The target is FliT, a flagellar protein from Porticoccaceae, and the sequence used may cover only one domain. The binder is a nanobody (VHH), and its site is a largely helical surface interrupted by a short loop.

Target sequence: MNREQIESRERRLEQVIALSQEMLDSADRGQWDEFVSLEQRRRPDMLACFDLPVSATEAPRVRAHIEQLMALNERLTTVLQTAREESARQFRNLQKGRSAVHAYASAG

Starting nanobody: QVQLVESGGGLVQAGGSLRLSCAASGSTSDIFLMGWYRQAPGKQRELVAVILRSGSTIYADSVEGRSTISSDNAKNTVYLQLSSLKPEDTAVYYCNAQDMGNLIVRGDSGYWGQGTQVTVSS

Computed backbone of the complex, before any changes:
Amino acid sequence: MNREQIESRERRLEQVIALSQEMLDSADRGQWDEFVSLEQRRRPDMLACFDLPVSATEAPRVRAHIEQLMALNERLTTVLQTAREESARQFRNLQKGRSAVHAYASAG
Amino acid sequence: QVQLVESGGGLVQAGGSLRLSCAASGSTSDIFLMGWYRQAPGKQRELVAVILRSGSTIYADSVEGRSTISSDNAKNTVYLQLSSLKPEDTAVYYCNAQDMGNLIVRGDSGYWGQGTQVTVSS
């Protein structure tokens, strides 16, 4: 592995971190189409970052980026789980409302 | 989904050695990183060692020169050999895997084992 490939990995790791942050921002705005698009962009960079050997010189920086990425992935997982729970709760409330109307309408 | 099972922990005298194992099962083809973390009582979980898809290894400064992470891809198993153990290495050691799978569909991008206790007596 040469110096150009090492520098390219660092740029890709920084891009993965930036995309992950944009995903959190998009979730805060409720922009789930953007969230999905950002994830699709993020995946190739993640693959490229970890397919090449890591030298001893770059290892501390790569370690720091891995820790950042793991923390961001945990936050992203939490955000997705929260969104799923909210959607499920809203669906259950619609079902309860629909059932109550049906029971009320047929009480005659 | 990926399941991780750790083994190999135990009680060891200072200066001794242990080999920890982490067997991964399930949908493992998208894993880009496997590794070991540890957590001592009252402290934050910290990285010990990771192995990447490329085979490259990265170690925390606290264990560099005293640990070796390796993998057996045929068994989907990662090993952590700890040597010259010190009382401060006492912790629960956790295996972790990070995957590139569909975060949107699965809602997960990382998997943790239940941990294995390592206790180093002086």
């Amino acid at each position: 592995m040469n110096r150009e490939q090492i520098e390219s990995r660092e740029r890709r790791l920084e891009q993965v971190i930036a995309l992950s942050q944009e995903m959190l921002d998009s979730a805060d705005r409720g922009q789930w189409d953007e969230f999905v698009s950002l994830e699709q962009r993020r995946r190739p960079d993640m693959l490229a970052c970890f397919d090449l050997p890591v030298s001893a010189t770059e290892a501390p920086r790569v370690r720091a980026h891995i820790e950042q990425l793991m923390a961001l992935n945990e936050r992203l997982t939490t955000v997705l789980q929260t969104a799923r729970e909210e959607s499920a709760r809203q669906f259950r409330n619609l079902q309860k409302g629909r059932s109550a109307v049906h029971a009320y309408a047929s009480a005659g | 989904q990926v399941q991780l099972v750790e083994s190999g922990g135990g009680l060891v005298q200072a200066g001794g050695s242990l080999r920890l194992s982490c067997a991964a099962s399930g949908s493992t083809s998208d894993i880009f990183l496997m590794g070991w973390y540890r957590q001592a009582p009252g402290k934050q979980r910290e990285l010990v060692a990771v192995i990447l898809r490329s085979g490259s290894t990265i170690y925390a400064d606290s264990v560099e020169g005293r640990s070796t992470i390796s993998s057996d891809n045929a068994k989907n198993t990662v090993y952590l050999q700890l040597s010259s153990l010190k009382p401060e290495d006492t912790a629960v050691y956790y295996c972790n895997a990070q995957d590139m799978g569909n975060l949107i569909v699965r809602g997960d991008s990382g998997y943790w084992g239940q941990g294995t206790q390592v206790t180093v007596s002086s």

Numbering runs sequentially along each chain, without an antibody scheme. Every structure here is a prediction, and every effect on binding is computed from it rather than measured.

Initially, the nanobody's CDR2 lies along the target loop from Asp51 to Val54, CDR1 touches target Phe50 and Ile66, and CDR3 reaches target Phe35, Arg43 and Leu80. The framework meets target Arg63 and Met70. Each candidate mutates the nanobody and is compared with the parent sequence, the best design so far.

## Candidate 1: positions 96 and 101

With Asn96 to Lys and Gly101 to Glu, the modelled interface deteriorates sharply. Asn96 only grazes target Met70, and Gly101 sits near target Glu39 and Arg43. The candidate yields no reliable complex, so neither new charge can be singled out.

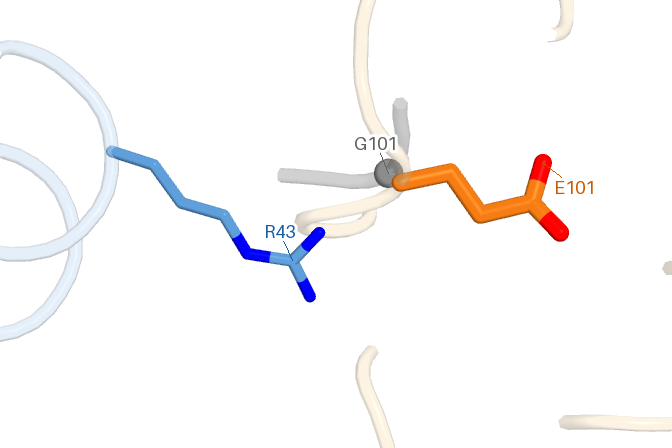
Gly101 to Glu near target Arg43, with the old side chain gray, the new one orange and target residues blue. Only one of the repeated predictions is pictured each time, with dashes for its possible hydrogen bonds; only those that persist from model to model count as bonds in the text.

## Candidate 2: positions 103 and 107

Leu103 becomes Val and Gly107 becomes Asp, and the modelled interface deteriorates. Valine keeps the contact with target Leu80 and adds Leu76, while aspartate forms a salt bridge with target Arg84. These apparent gains leave the result unexplained.

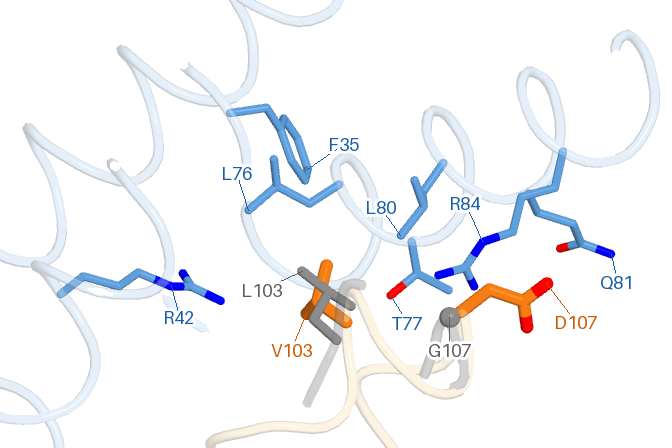
Leu103 to Val and Gly107 to Asp among target Leu76, Leu80 and Arg84.

## Candidate 3: position 100

Changing Met100 to Ala improves the modelled interface. Like methionine, alanine rests against target Leu47 and hydrogen-bonds to target Arg43 through its backbone. The long side chain appears unnecessary, and removing it may let CDR3 settle more easily. This candidate becomes the parent sequence.

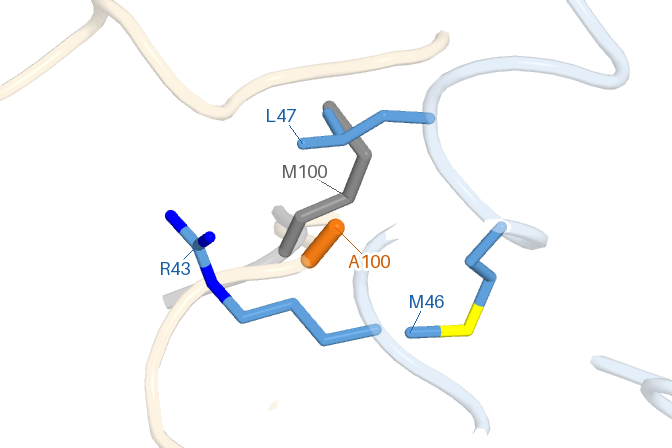
Met100 to Ala beside target Arg43, Met46 and Leu47.

## Candidate 4: positions 54 and 100

Ser54 to Asn with Ala100 to Ile makes the modelled interface deteriorate. Asparagine keeps serine's hydrogen bond to the backbone of target Leu52, but loses the backbone pairing with Phe50 and the packing against Asp51 and Leu52. Isoleucine gains target Met46 but gives up the bond to Arg43. Either larger residue may fit poorly.

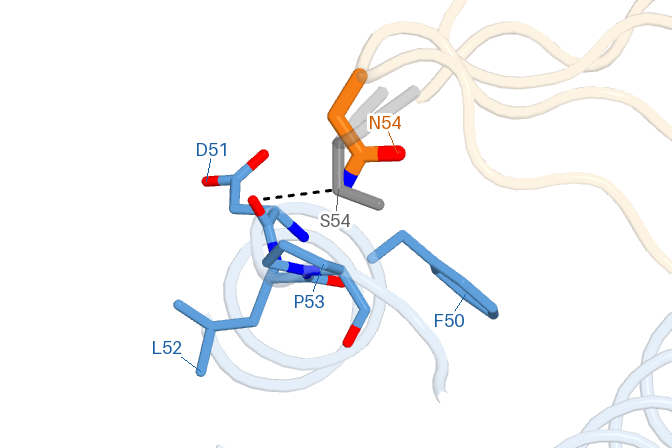
Ser54 to Asn along target Phe50, Asp51, Leu52 and Pro53.

## Candidate 5: position 106

After Arg106 to Ser, the modelled interface is essentially unchanged. Both residues merely brush target Arg84, so this side chain probably contributes little. The mutation is not kept.

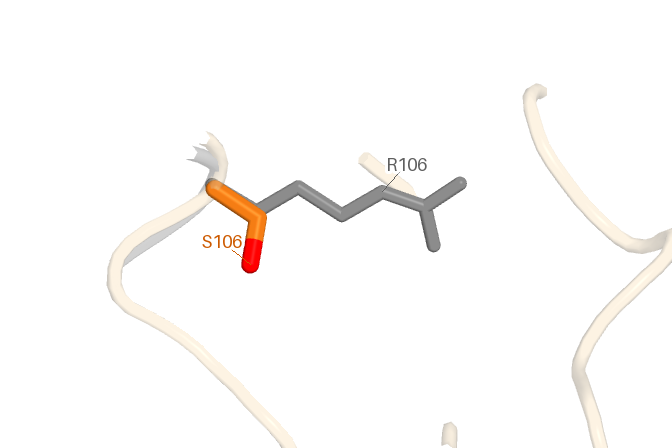
Arg106 to Ser, with no target residue close enough to draw.

## Candidate 6: positions 59 and 104

When Tyr59 changes to Leu and Ile104 to Asn, the modelled interface deteriorates. Position 59 retains its backbone hydrogen bond to target Arg63. Asn104 still touches target Val36, but loses Phe35 and a backbone bond to Arg84. A polar amide plausibly suits this hydrophobic patch poorly, though losing tyrosine may also matter.

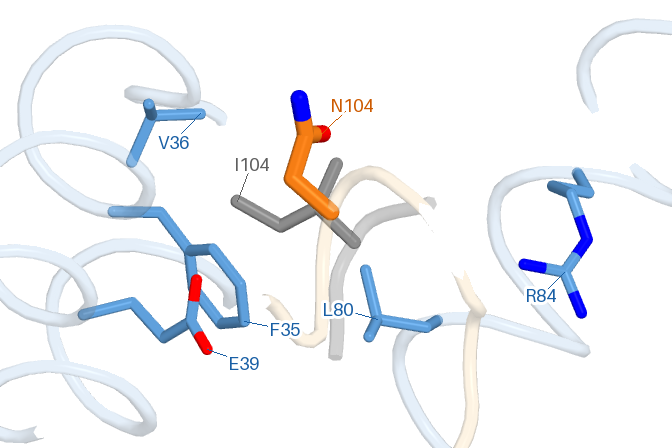
Ile104 to Asn near target Phe35, Val36 and Arg84.

## Candidate 7: position 56

Ser56 to Lys causes a large deterioration in the modelled interface. Serine nestles against target Val54 and hydrogen-bonds to its backbone. With lysine, no dependable pose emerges, suggesting that a long, charged chain cannot replace this compact link.

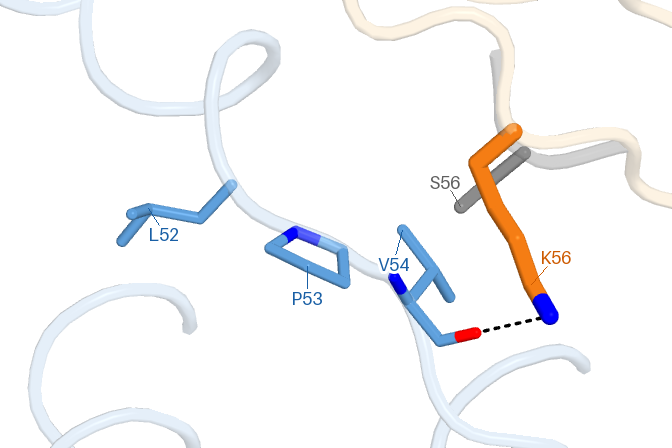
Ser56 to Lys beside target Leu52, Pro53 and Val54.

## Candidate 8: positions 102 and 105

Asn102 to Pro and Val105 to Lys leave the modelled interface about where it was. Position 102 stays only loosely near target Glu39, and position 105 near target Arg84. Such marginal contacts may explain the tolerance. Neither mutation is retained.

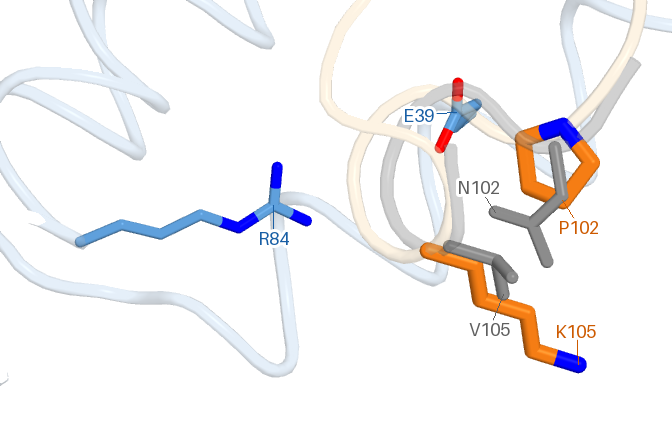
Asn102 to Pro and Val105 to Lys near target Glu39 and Arg84.

## Candidate 9: positions 56 and 105

Pairing Ser56 to Val with Val105 to Glu, the modelled interface deteriorates. Val56 touches target Val54 and Arg63 but lacks the hydroxyl for serine's hydrogen bond. Glu105 gains a salt bridge with target Arg43, while contacts around target Ile66 and Met70 rearrange. The result fits a need for serine at 56, without isolating it.

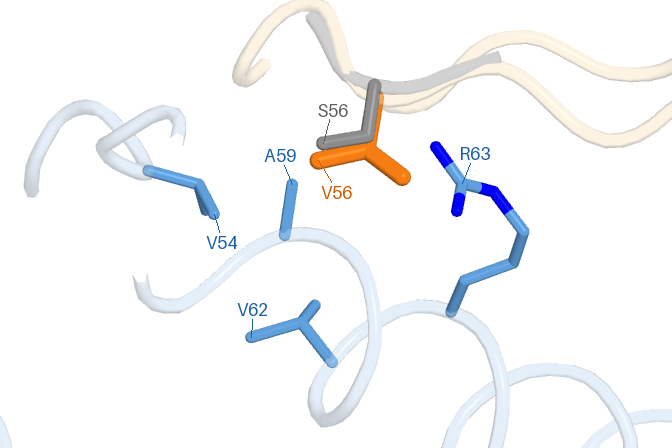
Ser56 to Val near target Val54 and Arg63, with the old binder laid onto the new pose.

## Candidate 10: positions 52 and 109

With Leu52 to Ile and Ser109 to Ala, the modelled interface improves. Position 52 still meets target Phe50, and position 109 target Asn73, while nanobody Ser54 newly touches target Pro53. A subtly closer fit is possible, but the contacts do not show which mutation helps. Both enter the parent sequence.

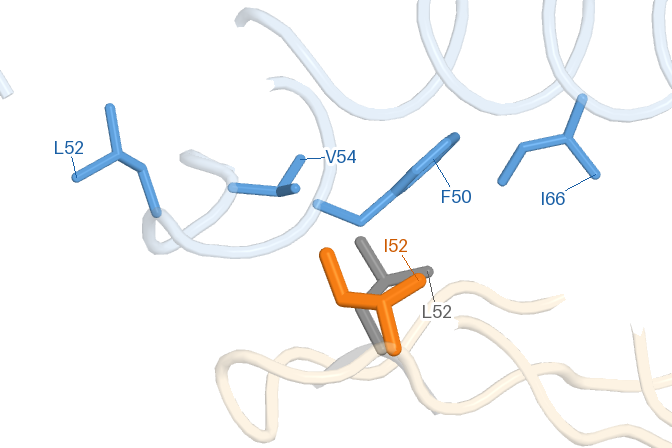
Leu52 to Ile among target Phe50, Leu52, Val54 and Ile66.

## Candidate 11: position 106

On the new parent sequence, Arg106 to Ser makes no real difference to the modelled interface. Contact with target Arg84 is again minimal either way, and arginine stays.

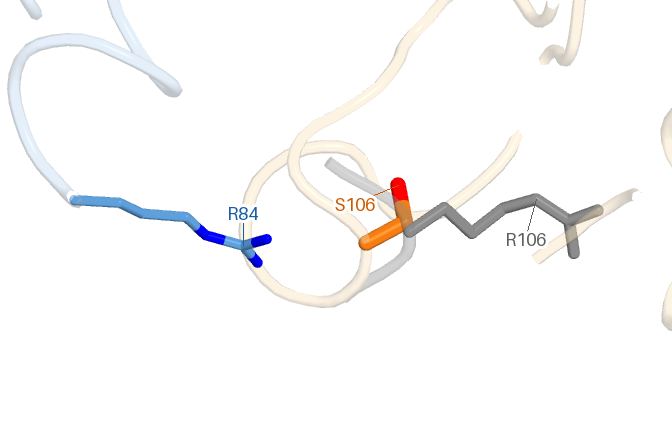
Arg106 to Ser near target Arg84.

## Candidate 12: positions 100 and 108

Ala100 becomes Gly and Asp108 becomes Arg, and the modelled interface improves. Glycine gives up the bond to target Arg43 and most contact with Leu47, while arginine packs against target Thr77, which aspartate hardly reached. Nanobody Phe32, Asn102 and Ile104 gain target Leu47, Arg43 and Glu39 respectively, although nanobody Asp30 loses its salt bridge with Arg43. Extra room and longer reach may both help, and the pair is carried forward.

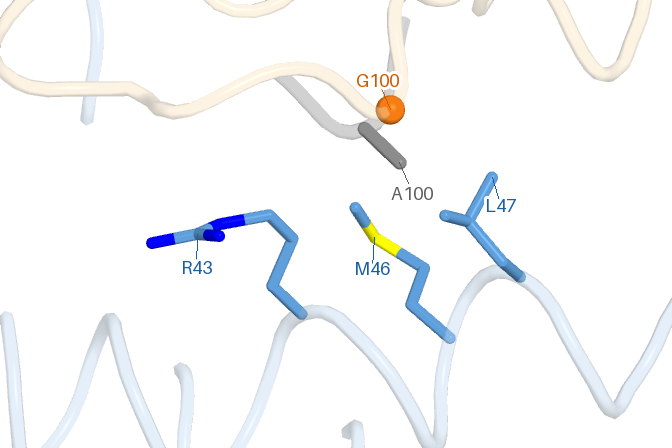
Ala100 to Gly beside target Arg43, Met46 and Leu47.

## Candidate 13: positions 32 and 108

Phe32 to Leu with Arg108 to Tyr leaves the modelled interface comparable. Leucine keeps target Met46, Leu47 and Phe50 but misses Leu69. Tyrosine keeps target Thr77 and adds Gln81, hinting that reach matters more than positive charge at 108. The parent sequence stands.

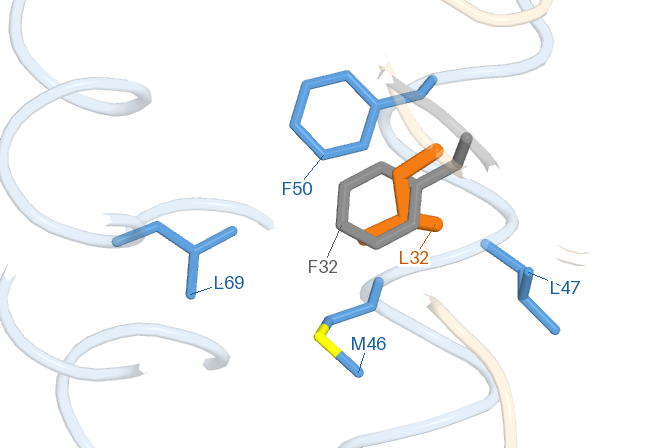
Phe32 to Leu among target Met46, Leu47, Phe50 and Leu69.

## Candidate 14: positions 102 and 104

Under Asn102 to Pro and Ile104 to Leu, the modelled interface holds steady. Proline maintains contact with target Arg43. Leucine loses target Glu39 but still covers Phe35 and Val36, consistent with a preference for hydrophobic side chains there. Neither is adopted.

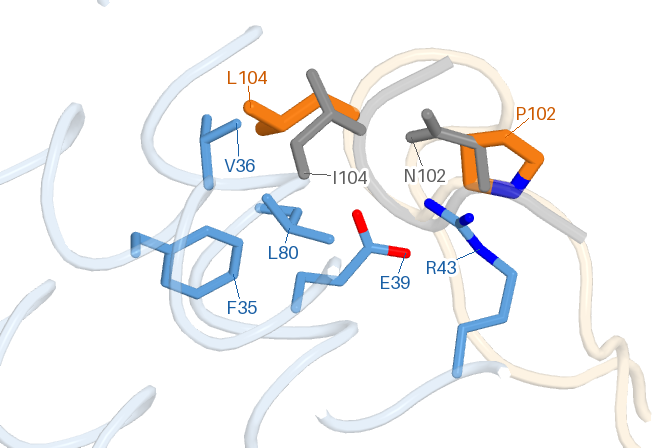
Ile104 to Leu and Asn102 to Pro near target Phe35, Val36, Glu39 and Arg43.

## Candidate 15: positions 52 and 110

Ile52 to Leu together with Gly110 to Leu barely moves the modelled interface. Either isomer at 52 meets target Phe50. Leu110 adds packing against target Met70, Asn73 and Glu74, but nanobody Asn96 loses Met70, perhaps offsetting the gain. The pair is set aside.

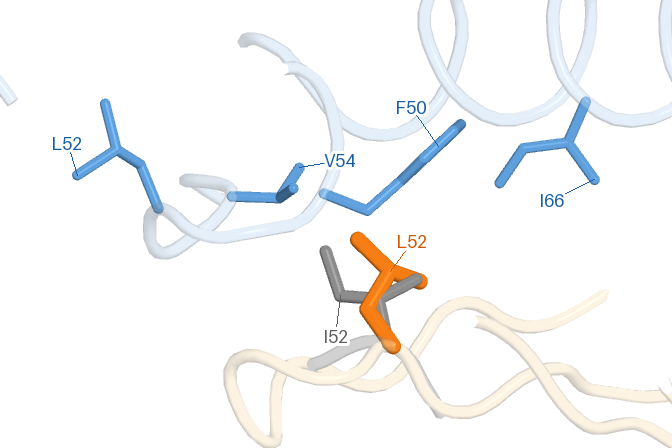
Ile52 to Leu among target Phe50, Leu52, Val54 and Ile66.

## Candidate 16: positions 33 and 53

Leu33 changes to Gln and Arg53 to Trp, and the modelled interface deteriorates severely. In the parent sequence, leucine packs against target Ile66 and arginine pairs with target Asp51. The candidate has no credible pose. Polarity against the isoleucine or a bulky ring beside the loop could be responsible.

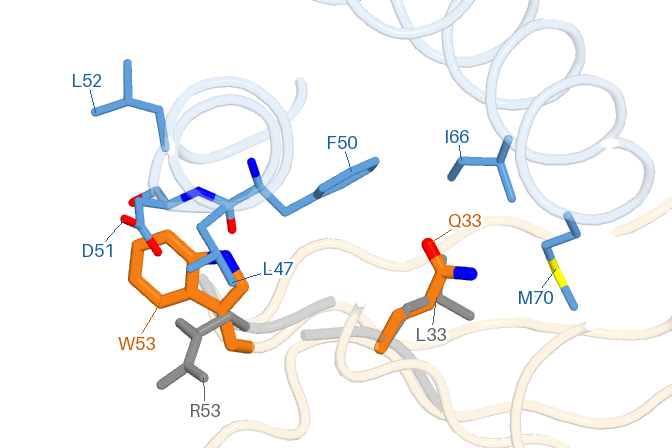
Arg53 to Trp and Leu33 to Gln near target Asp51 and Ile66, with the variant laid onto the earlier design's pose.

## Candidate 17: positions 59 and 98

Tyr59 to Phe plus Gln98 to Arg brings a steep deterioration in the modelled interface. The backbone bond from 59 to target Arg63 survives. Arg98 still touches target Met70 but loses glutamine's hydrogen bond to Asn73, and nanobody Phe32 and Asn96 lose target Leu69 and Met70 respectively. Arginine may crowd this area, though a role for the tyrosine hydroxyl cannot be excluded.

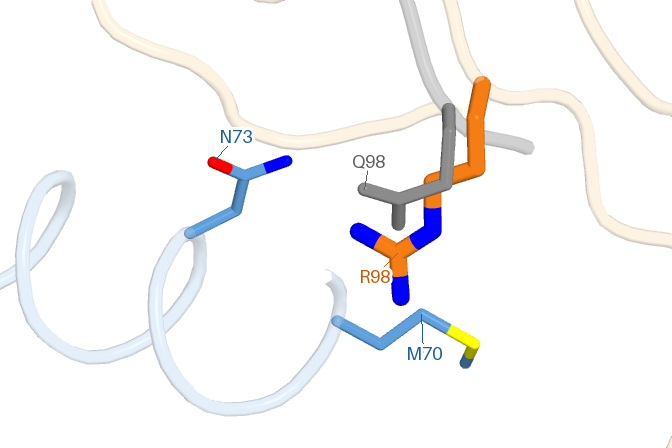
Gln98 to Arg beside target Met70 and Asn73.

## Candidate 18: positions 32 and 109

With Phe32 to Ser and Ala109 to Gly, the modelled interface remains similar. Serine retains only target Phe50, and glycine loses target Asn73 while keeping a backbone bond to Thr77. Nanobody Leu33 and Arg53 pick up target Phe50 and Leu47, possibly compensating. The parent sequence is retained.

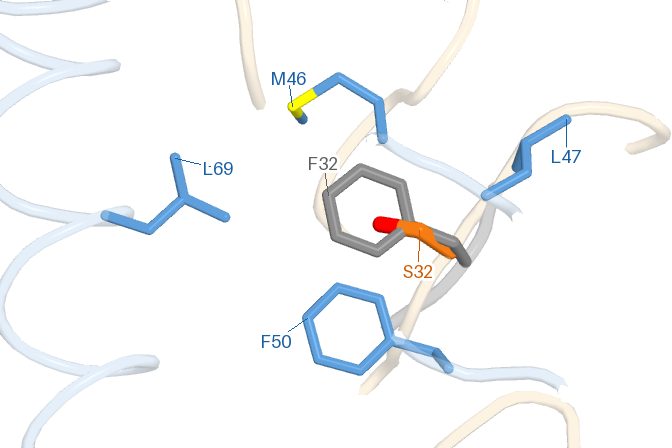
Phe32 to Ser among target Met46, Leu47, Phe50 and Leu69.

## Candidate 19: position 53

Replacing Arg53 with Val has little effect on the modelled interface. The salt bridge with target Asp51 gives way to packing against Phe50. That bridge thus appears replaceable, so its loss alone probably does not explain candidate 16. Valine is not kept.

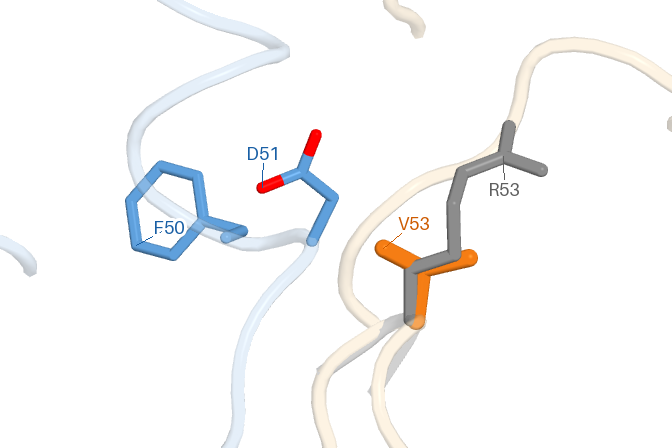
Arg53 to Val beside target Phe50 and Asp51.

## What the target favors

Candidate 12 is the best design overall, carrying Leu52 to Ile, Met100 to Gly, Asp108 to Arg and Ser109 to Ala. Its interface is confidently predicted and greatly improved over the starting model.

Final nanobody: QVQLVESGGGLVQAGGSLRLSCAASGSTSDIFLMGWYRQAPGKQRELVAVIIRSGSTIYADSVEGRSTISSDNAKNTVYLQLSSLKPEDTAVYYCNAQDGGNLIVRGRAGYWGQGTQVTVSS

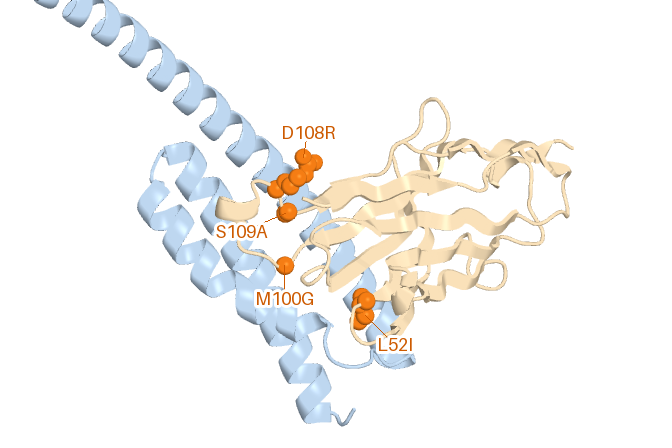
The final complex, with the target pale blue, the binder pale orange and side chains differing from the start as orange spheres.

The predictions favor small hydroxyl side chains along the target loop, where nanobody Ser54 and Ser56 bond to the backbone. They favor hydrophobic residues at nanobody 33, 52 and 104, facing target Ile66, Phe50 and Phe35 with Val36, respectively. Nanobody Gln98 offers an amide to target Asn73, and framework Asp61 and Arg45 supply untested salt bridges to target Arg63 and Glu74.

Position 100 does best when small, and a long side chain at 108 reaches target Thr77. Positions 32, 102 and 106 appear tolerant. The clearest thing to avoid is lysine at 56. Paired mutations also caution against polar residues at 33 or 104, bulk at 53, 54 or 98, new charges at 96 or 101, and replacing Tyr59. The predictions favor preserving close fit and hydrogen bonds to the target loop over simply adding salt bridges.